Refining a minibinder against tail completion protein gp17

The target is tail completion protein gp17 from Propionivibrio sp.

Target sequence: MSAESDVYAALSGFSGLTAIVGTAIYPDVLPEKTPYPAVVFARVRTEPVISISNVYFGADVGLQVSCWGESRTEVDAAAVQADAALKASGILPTGRQSGYDPDAGLYAAVIDTEIFEQP

Starting binder sequence: SPDVVELSDEELEEAYEKFKGMRINKQFENMMDMFSGIYDMFKNADEYGLSDEEREELRYQLSYLASKMESYLARLA

Predicted starting complex, target first:
């Protein structure tokens, strides 16, 4: 099982978040006609825990959960729910940041996570 | 992380016994499964044909993972 599947299950299974974003929870990139607000989750770091004598024990994975939308208020509400969804599944956030993409006209709230992924 | 302190054999055994007695959630189970696998190789390094350097690398990895597991537990509390 992958870190991405764990995060997707946590987000998509949390009614507080799906009440805001519906099914708009996507890997890696937003689709061309994204229904906002929406969530993207993306792997940003993978560090193998150990690889000795042909044995691989798993990885320390950094995964970002980003809420995007046309309203700061609704993006922040989605981020509160995404944070709660992650915590409910035992995925503890390690950081948070806010942003705005002026070219796209979109607000962002980004949640950093650390997940230990089995082979 | 610059804050990882390498653990003695006794400290690693204490960490192992502590962690294996806990039932928390899937995320902790993943960390515990990794810790258990590495710890088995560490304890039985001769049987796995590991050099002294390889055994010390496992100590570092166990110490790193134990640090992450302790931090995780502290944040849950």
């Amino acid at each position: 099982m992958s870190a991405e599947s764990d995060v997707y299950a946590a987000l998509s299974g949390f009614s507080g978040l799906t009440a805001i974003v519906g099914t708009a929870i996507y890997p890696d990139v937003l689709p061309e006609k994204t229904p906002y607000p929406a969530v993207v989750f993306a792997r940003v770091r993978t560090e193998p825990v150990i690889s000795i004598s042909n044995v691989y024990f798993g990885a320390d994975v950094g995964l970002q959960v980003s809420c995007w939308g046309e309203s700061r208020t609704e993006v922040d509400a989605a981020a509160v729910q995404a944070d709660a969804a992650l915590k409910a599944s035992g995925i503890l956030p390690t950081g948070r940041q806010s942003g705005y993409d002026p070219d796209a006209g979109l607000y962002a709230a980004v949640i950093d996570t650390e997940i230990f992924e089995q082979p | 992380s610059p804050d990882v302190v390498e653990l003695s054999d006794e400290e690693l055994e204490e960490a192992y016994e502590k962690f294996k007695g806990m039932r928390i959630n899937k995320q902790f189970e993943n960390m515990m499964d990794m810790f258990s696998g590495i710890y088995d190789m560490f304890k039985n390094a001769d049987e796995y044909g590991l050099s002294d350097e390889e055994r010390e690398e496992l100590r570092y990895q166990l110490s790193y993972l134990a640090s992450k597991m302790e931090s995780y537990l502290a944040r849950l509390a």

Every structure described here, and every gain, loss or tie in binding, is computed rather than measured.

1. The first trial changes Asp33 to Asn in helix 2 of the binder, and the predicted interface is about as good as that of the start. Both side chains hydrogen-bond to target Gln118, and the amide also rests against it, so the negative charge seems dispensable. The starting sequence remains the working design.

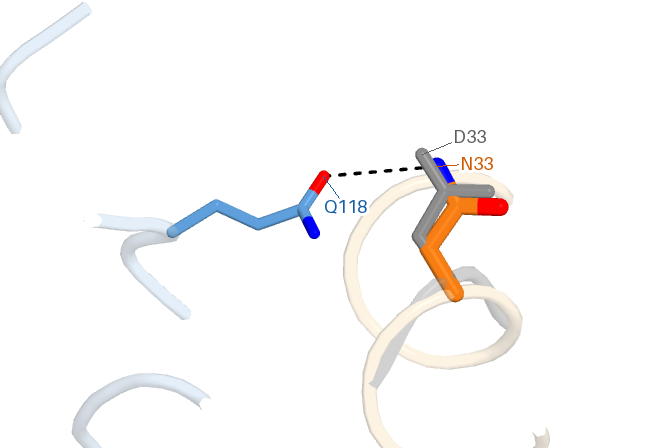
Asp33 to Asn beside target Gln118, with the old side chain in gray, the new one in orange and the target in blue. Throughout, dashed lines are the polar contacts of just the one model drawn; some don't hold up in repeat predictions, and the text doesn't count them.

2. With Met34 to Ile, also in helix 2, the binder is predicted to perform on a par with the working design. Methionine lies against target Val49, Gly58 and Phe116, and isoleucine keeps these while adding Phe57. This nonpolar patch appears to accept either shape. Met34 stays.

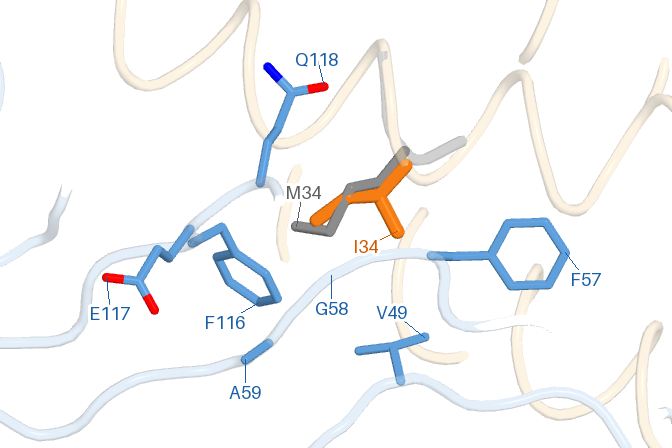
Met34 to Ile, with target residues including Val49, Phe57, Gly58 and Phe116.

3. If Leu58 to Met and Tyr72 to Pro are made together in helix 3, binding is expected to be poorer. Binder position 58 goes from grazing target Ile52 to touching Ser51. Proline gives up the tyrosine's packing against target Gly90 and Leu92 and its hydrogen bond to the Gly90 backbone, and nearby binder Arg75 loses its hold too. Proline's tendency to disrupt helices is a plausible cause, though the pair is not separated. Neither is kept.

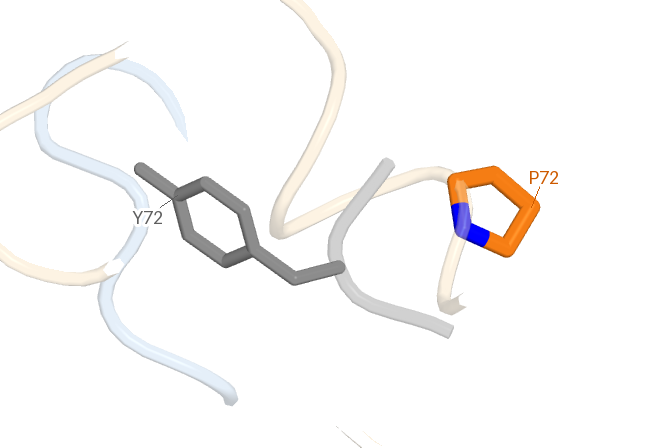
Tyr72 to Pro, with the old binder laid onto the new pose and no target residue near enough to draw.

4. Between the working design and a variant with Gln27 to Ser and Met34 to Phe, the better predicted binder is the working design, by far. Before the change, Gln27 in helix 2 hydrogen-bonds to target Asp6 and lies against Gly90 and Ile91. Serine may be too short for that, or phenylalanine too bulky, but the variant cannot be placed reliably on the target, so its contacts offer no answer.

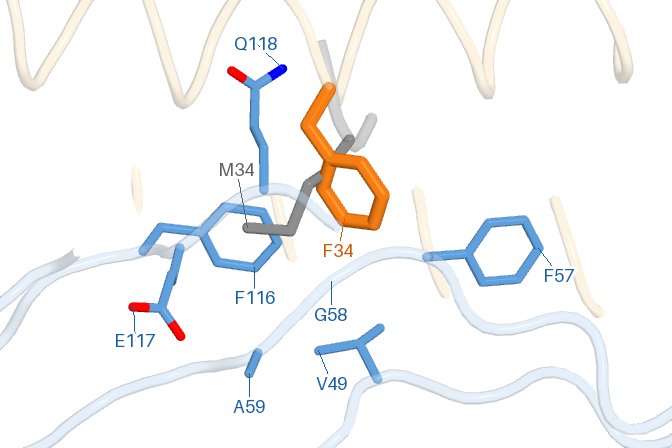
Met34 to Phe, with target residues including Val49, Phe57 and Phe116.

5. The helix 2 variant with Lys26 to Tyr and Met34 to Gln shows much poorer predicted binding and is dropped. Again, no dependable bound structure emerges. Tyrosine cannot reproduce the lysine's salt bridge to target Asp6, and glutamine brings a polar amide to a nonpolar patch. Either could contribute.

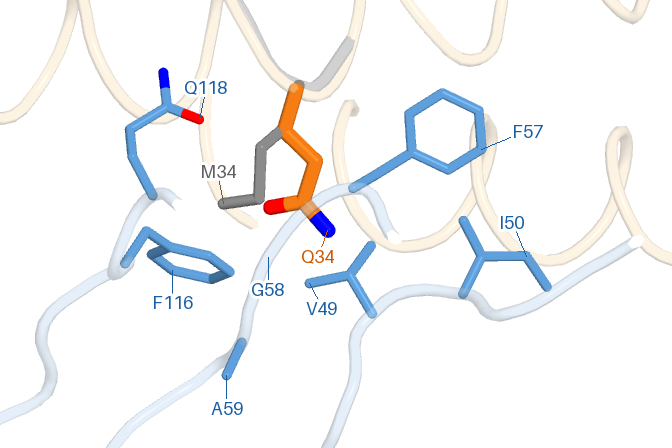
Met34 to Gln, with the variant laid onto the earlier design's pose near target Val49, Phe57 and Phe116.

6. For Leu58 to Met with Tyr64 to Val, both in helix 3, the modelled interface roughly equals that of the working design, which stays. Binder Met58 again touches target Ser51. Valine loses the tyrosine's hydrogen bond to target Asp60, but binder Lys68 forms a salt bridge with that aspartate while ceasing to pack against target Glu114. These exchanges may cancel out.

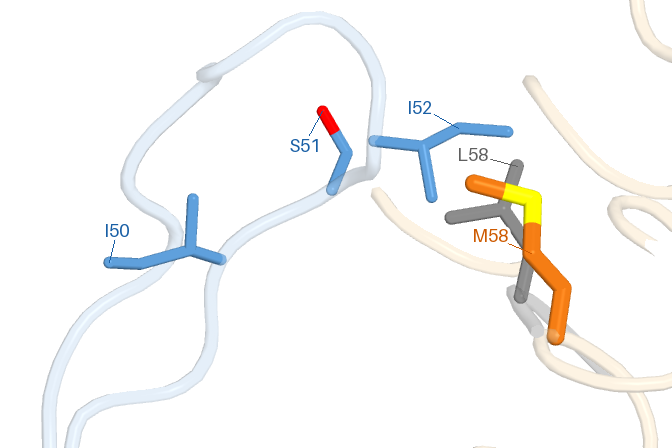
Leu58 to Met near target Ile50, Ser51 and Ile52.

7. With Asn30 to Arg in helix 2 and Leu65 to Gly in helix 3, the binder is predicted to perform far worse. Arginine gives up the asparagine's hydrogen bonds to target Gln118 and the Phe116 backbone, and takes over the salt bridge to target Asp6 from binder Lys26. Glycine removes the leucine's packing against target Phe116 and may loosen the helix. Both changes could be costly, and both are discarded.

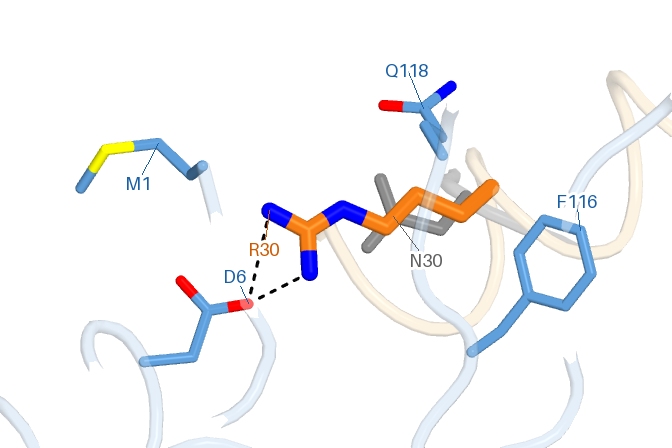
Asn30 to Arg with target Met1, Asp6, Phe116 and Gln118.

8. If Arg75 to Val is made at the end of helix 3, binding is expected to be poorer. Valine still touches target Leu92, but its side chain cannot make the arginine's hydrogen bond to the backbone of target Pro93. Binder Leu76 also loses contact with target Leu92. This edge seems to favor a long hydrogen-bond donor, and Arg75 stays.

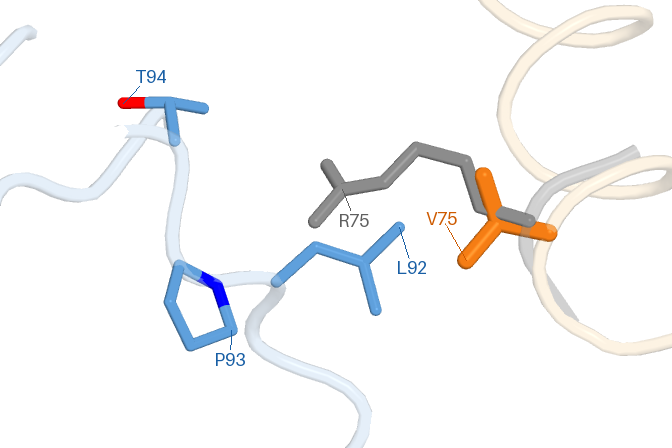
Arg75 to Val beside target Leu92, Pro93 and Thr94.

9. Of the working design and a helix 2 variant with Met31 to Leu and Met34 to Phe, neither is predicted to bind better. Leucine preserves the contact with target Phe116, and the new ring adds target Phe57 and Ala59. Losses elsewhere, including that of binder Leu65 against target Phe116, may offset this. The pair is not adopted, but tolerance of phenylalanine here casts suspicion on Gln27 to Ser in trial 4.

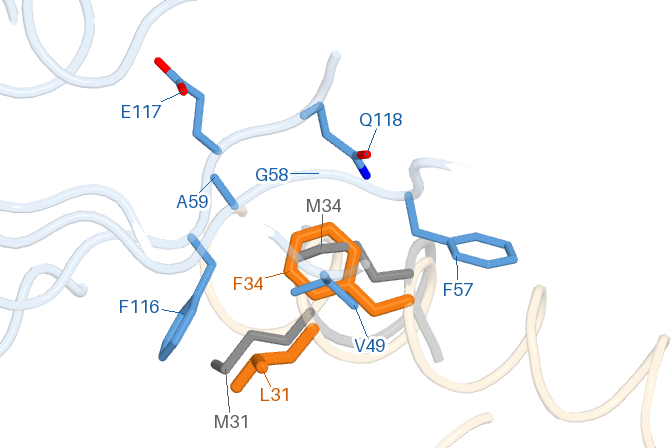
Met34 to Phe and Met31 to Leu, with target residues including Val49, Phe57, Ala59 and Phe116.

10. The Ile38 to Met variant, in helix 2, shows better predicted binding. Isoleucine meets only target Phe57, whereas methionine also reaches Val49. A longer, unbranched side chain probably covers this hydrophobic surface more fully. The variant becomes the working design.

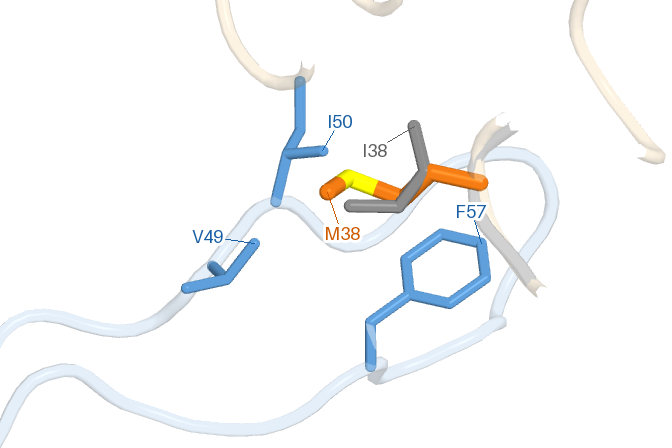
Ile38 to Met with target Val49, Ile50 and Phe57.

11. For Asp33 to Asn with Met34 to Ile, the computed interface is better than that of the working design. Binder Asp33 now only rests against target Gln118, and asparagine adds a hydrogen bond. Isoleucine keeps the methionine's target partners: Val49, Phe57, Gly58 and Phe116. Each substitution is neutral alone in the starting design, so the gain may depend on their pairing or on binder Met38. Both are carried forward.

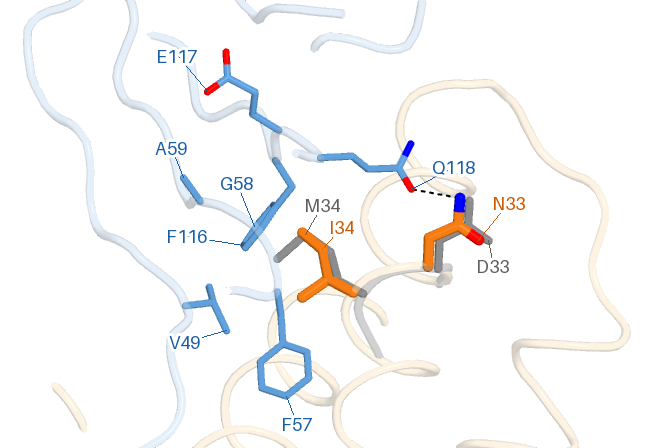
Met34 to Ile and Asp33 to Asn, with target residues including Val49, Phe57, Phe116 and Gln118.

12. With Met38 to Ile and, in a binder loop, Leu50 to Ile, the variant is predicted to perform worse than the working design. Position 38 loses target Val49, and position 50 loses a glancing contact with target Ser53. Given trial 10, the reversal at 38 is the likelier cause. Neither is kept.

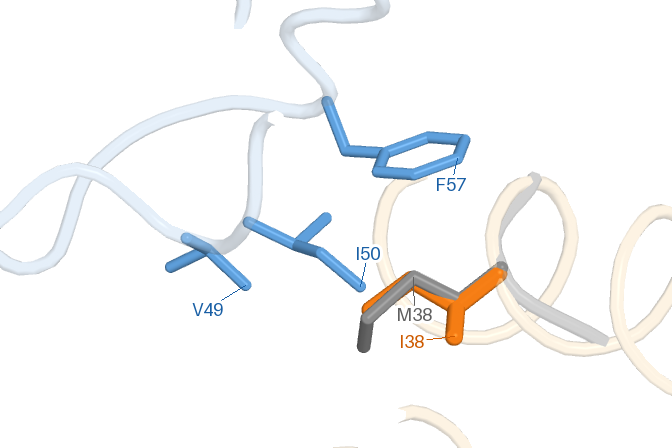
Met38 to Ile near target Val49, Ile50 and Phe57.

13. If Asp46 to Lys in helix 2 and Tyr64 to Lys in helix 3 are made, binding is expected to be better. Binder Tyr64 by now only skims target Asp60, while lysine forms a salt bridge with target Glu47. Binder position 46 has no lasting contact in either form. The bridge is an attractive explanation, but packing also shifts around target Ile50 and Ile52, and extra positive charge may suit this acidic target generally. Both lysines join the working design, their separate effects unknown.

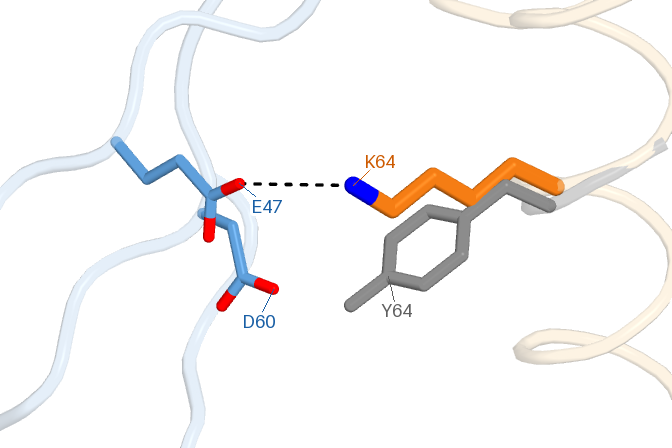
Tyr64 to Lys with target Glu47 and Asp60.

14. Between the working design and its Leu65 to Lys variant, the predictions favor the working design by a wide margin. The lysine forms a salt bridge with target Asp60 but abandons target Phe116, as does binder Ile34. A new charge pair apparently cannot repay the lost packing around that ring, so Leu65 stays.

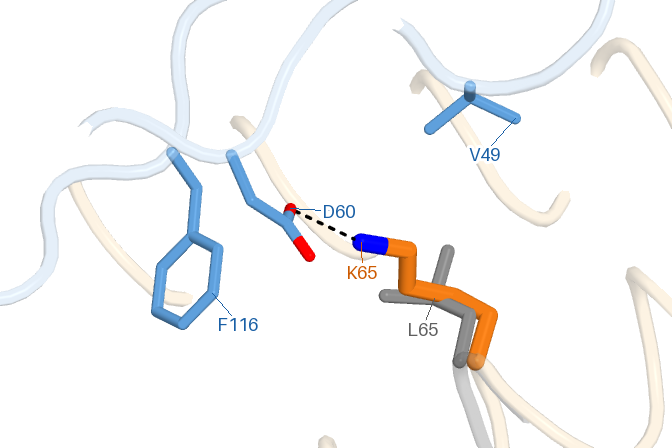
Leu65 to Lys with target Val49, Asp60 and Phe116.

15. The Ile34 to Asp variant shows much poorer predicted binding and is set aside. Isoleucine sits among target Val49, Phe57 and Phe116, while the aspartate form has no trustworthy placement. Burying a carboxylate there is probably too costly, which fits the tolerance of nonpolar methionine, isoleucine and, in trial 9, phenylalanine.

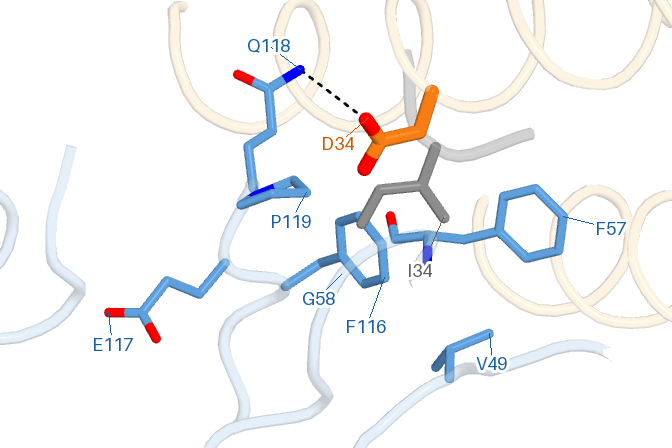
Ile34 to Asp, with target residues including Val49, Phe57 and Phe116.

16. For Lys20 to Ser in helix 1 with Leu65 to Glu, the predicted interface is far worse than that of the working design, and the pair is rejected. Binder position 20 makes no stable target contact before or after, while glutamate loses the leucine's contact with target Phe116. Glycine, lysine and glutamate at 65 all accompany large losses, suggesting that hydrophobic packing matters more here than charge, although only lysine is tested alone.

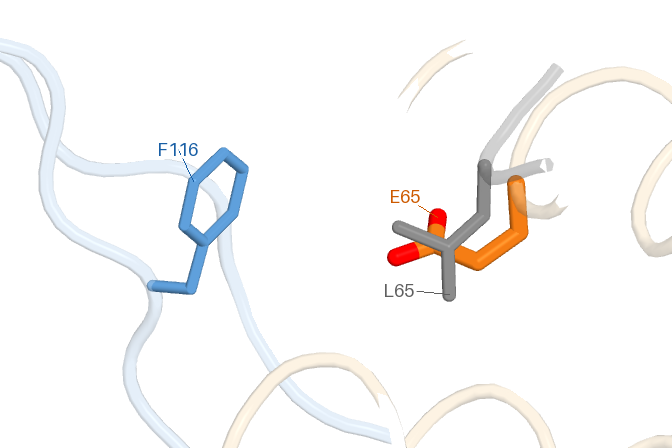
Leu65 to Glu beside target Phe116.

17. The Met38 to Trp form is predicted to perform far worse than the working design. Tryptophan retains target Val49 and Phe57 but loses Ile50, which binder Glu57 and Gln61 also release. Binder Asn30 loses its hydrogen bond to target Gln118 as well. The large, rigid ring may keep its neighbors from settling against the target. Met38 stays.

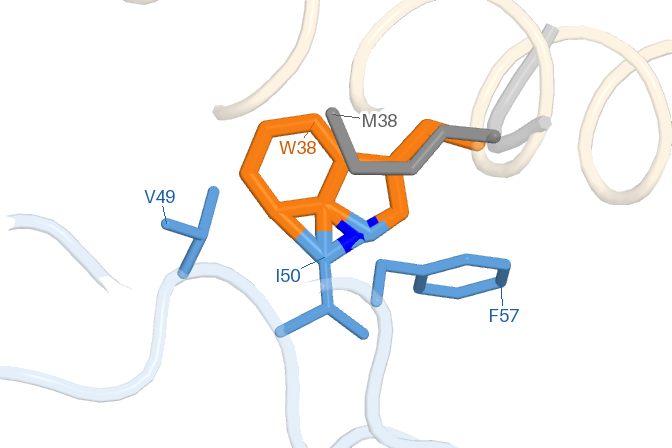
Met38 to Trp with target Val49, Ile50 and Phe57.

The best design overall is the one from trial 13, which is predicted to bind far better than the start and is modelled with a confident interface. It carries Asp33 to Asn, Met34 to Ile, Ile38 to Met, Asp46 to Lys and Tyr64 to Lys.

Final binder sequence: SPDVVELSDEELEEAYEKFKGMRINKQFENMMNIFSGMYDMFKNAKEYGLSDEEREELRYQLSKLASKMESYLARLA

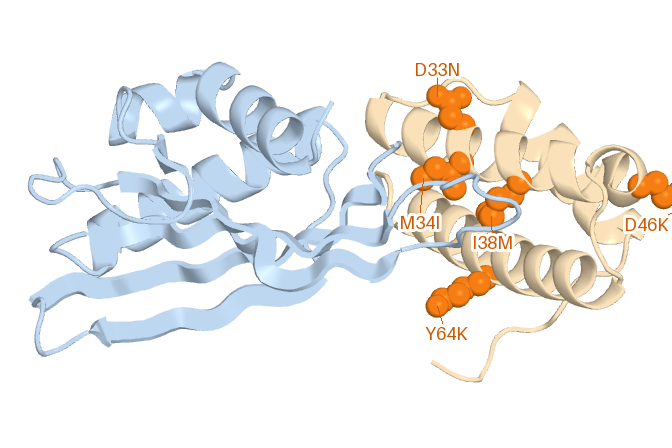
The whole final complex, with the target in pale blue, the binder in pale orange and the side chains that differ from the start as orange spheres.

Against this target, the predictions favor a hydrophobic face on binder helices 2 and 3, covering target Val49, Ile50, Ile52, Phe57 and Phe116. Binder position 34 does best with a nonpolar side chain such as isoleucine, position 38 with flexible methionine, and position 65 with leucine. Binder Met31, Met41 and Leu58 complete that face.

Around it, the models favor polar side chains with specific partners. Binder Lys26 and Gln27 engage target Asp6, binder Asn30 and Asn33 engage target Gln118, and binder Lys64 and Lys68 meet the target's acidic Glu47, Asp60 and Glu114. Binder Tyr72 and Arg75 lie against target Leu92 and hydrogen-bond to the nearby backbone. Many of these roles are inferred from contacts and paired substitutions, so they are less certain.

The predictions argue against charged or polar residues at binder positions 34 and 65, tryptophan at 38, a short nonpolar residue at 75 and, more tentatively, proline or glycine within helix 3. They favor a new salt bridge when it comes without sacrificing the packing around target Phe116.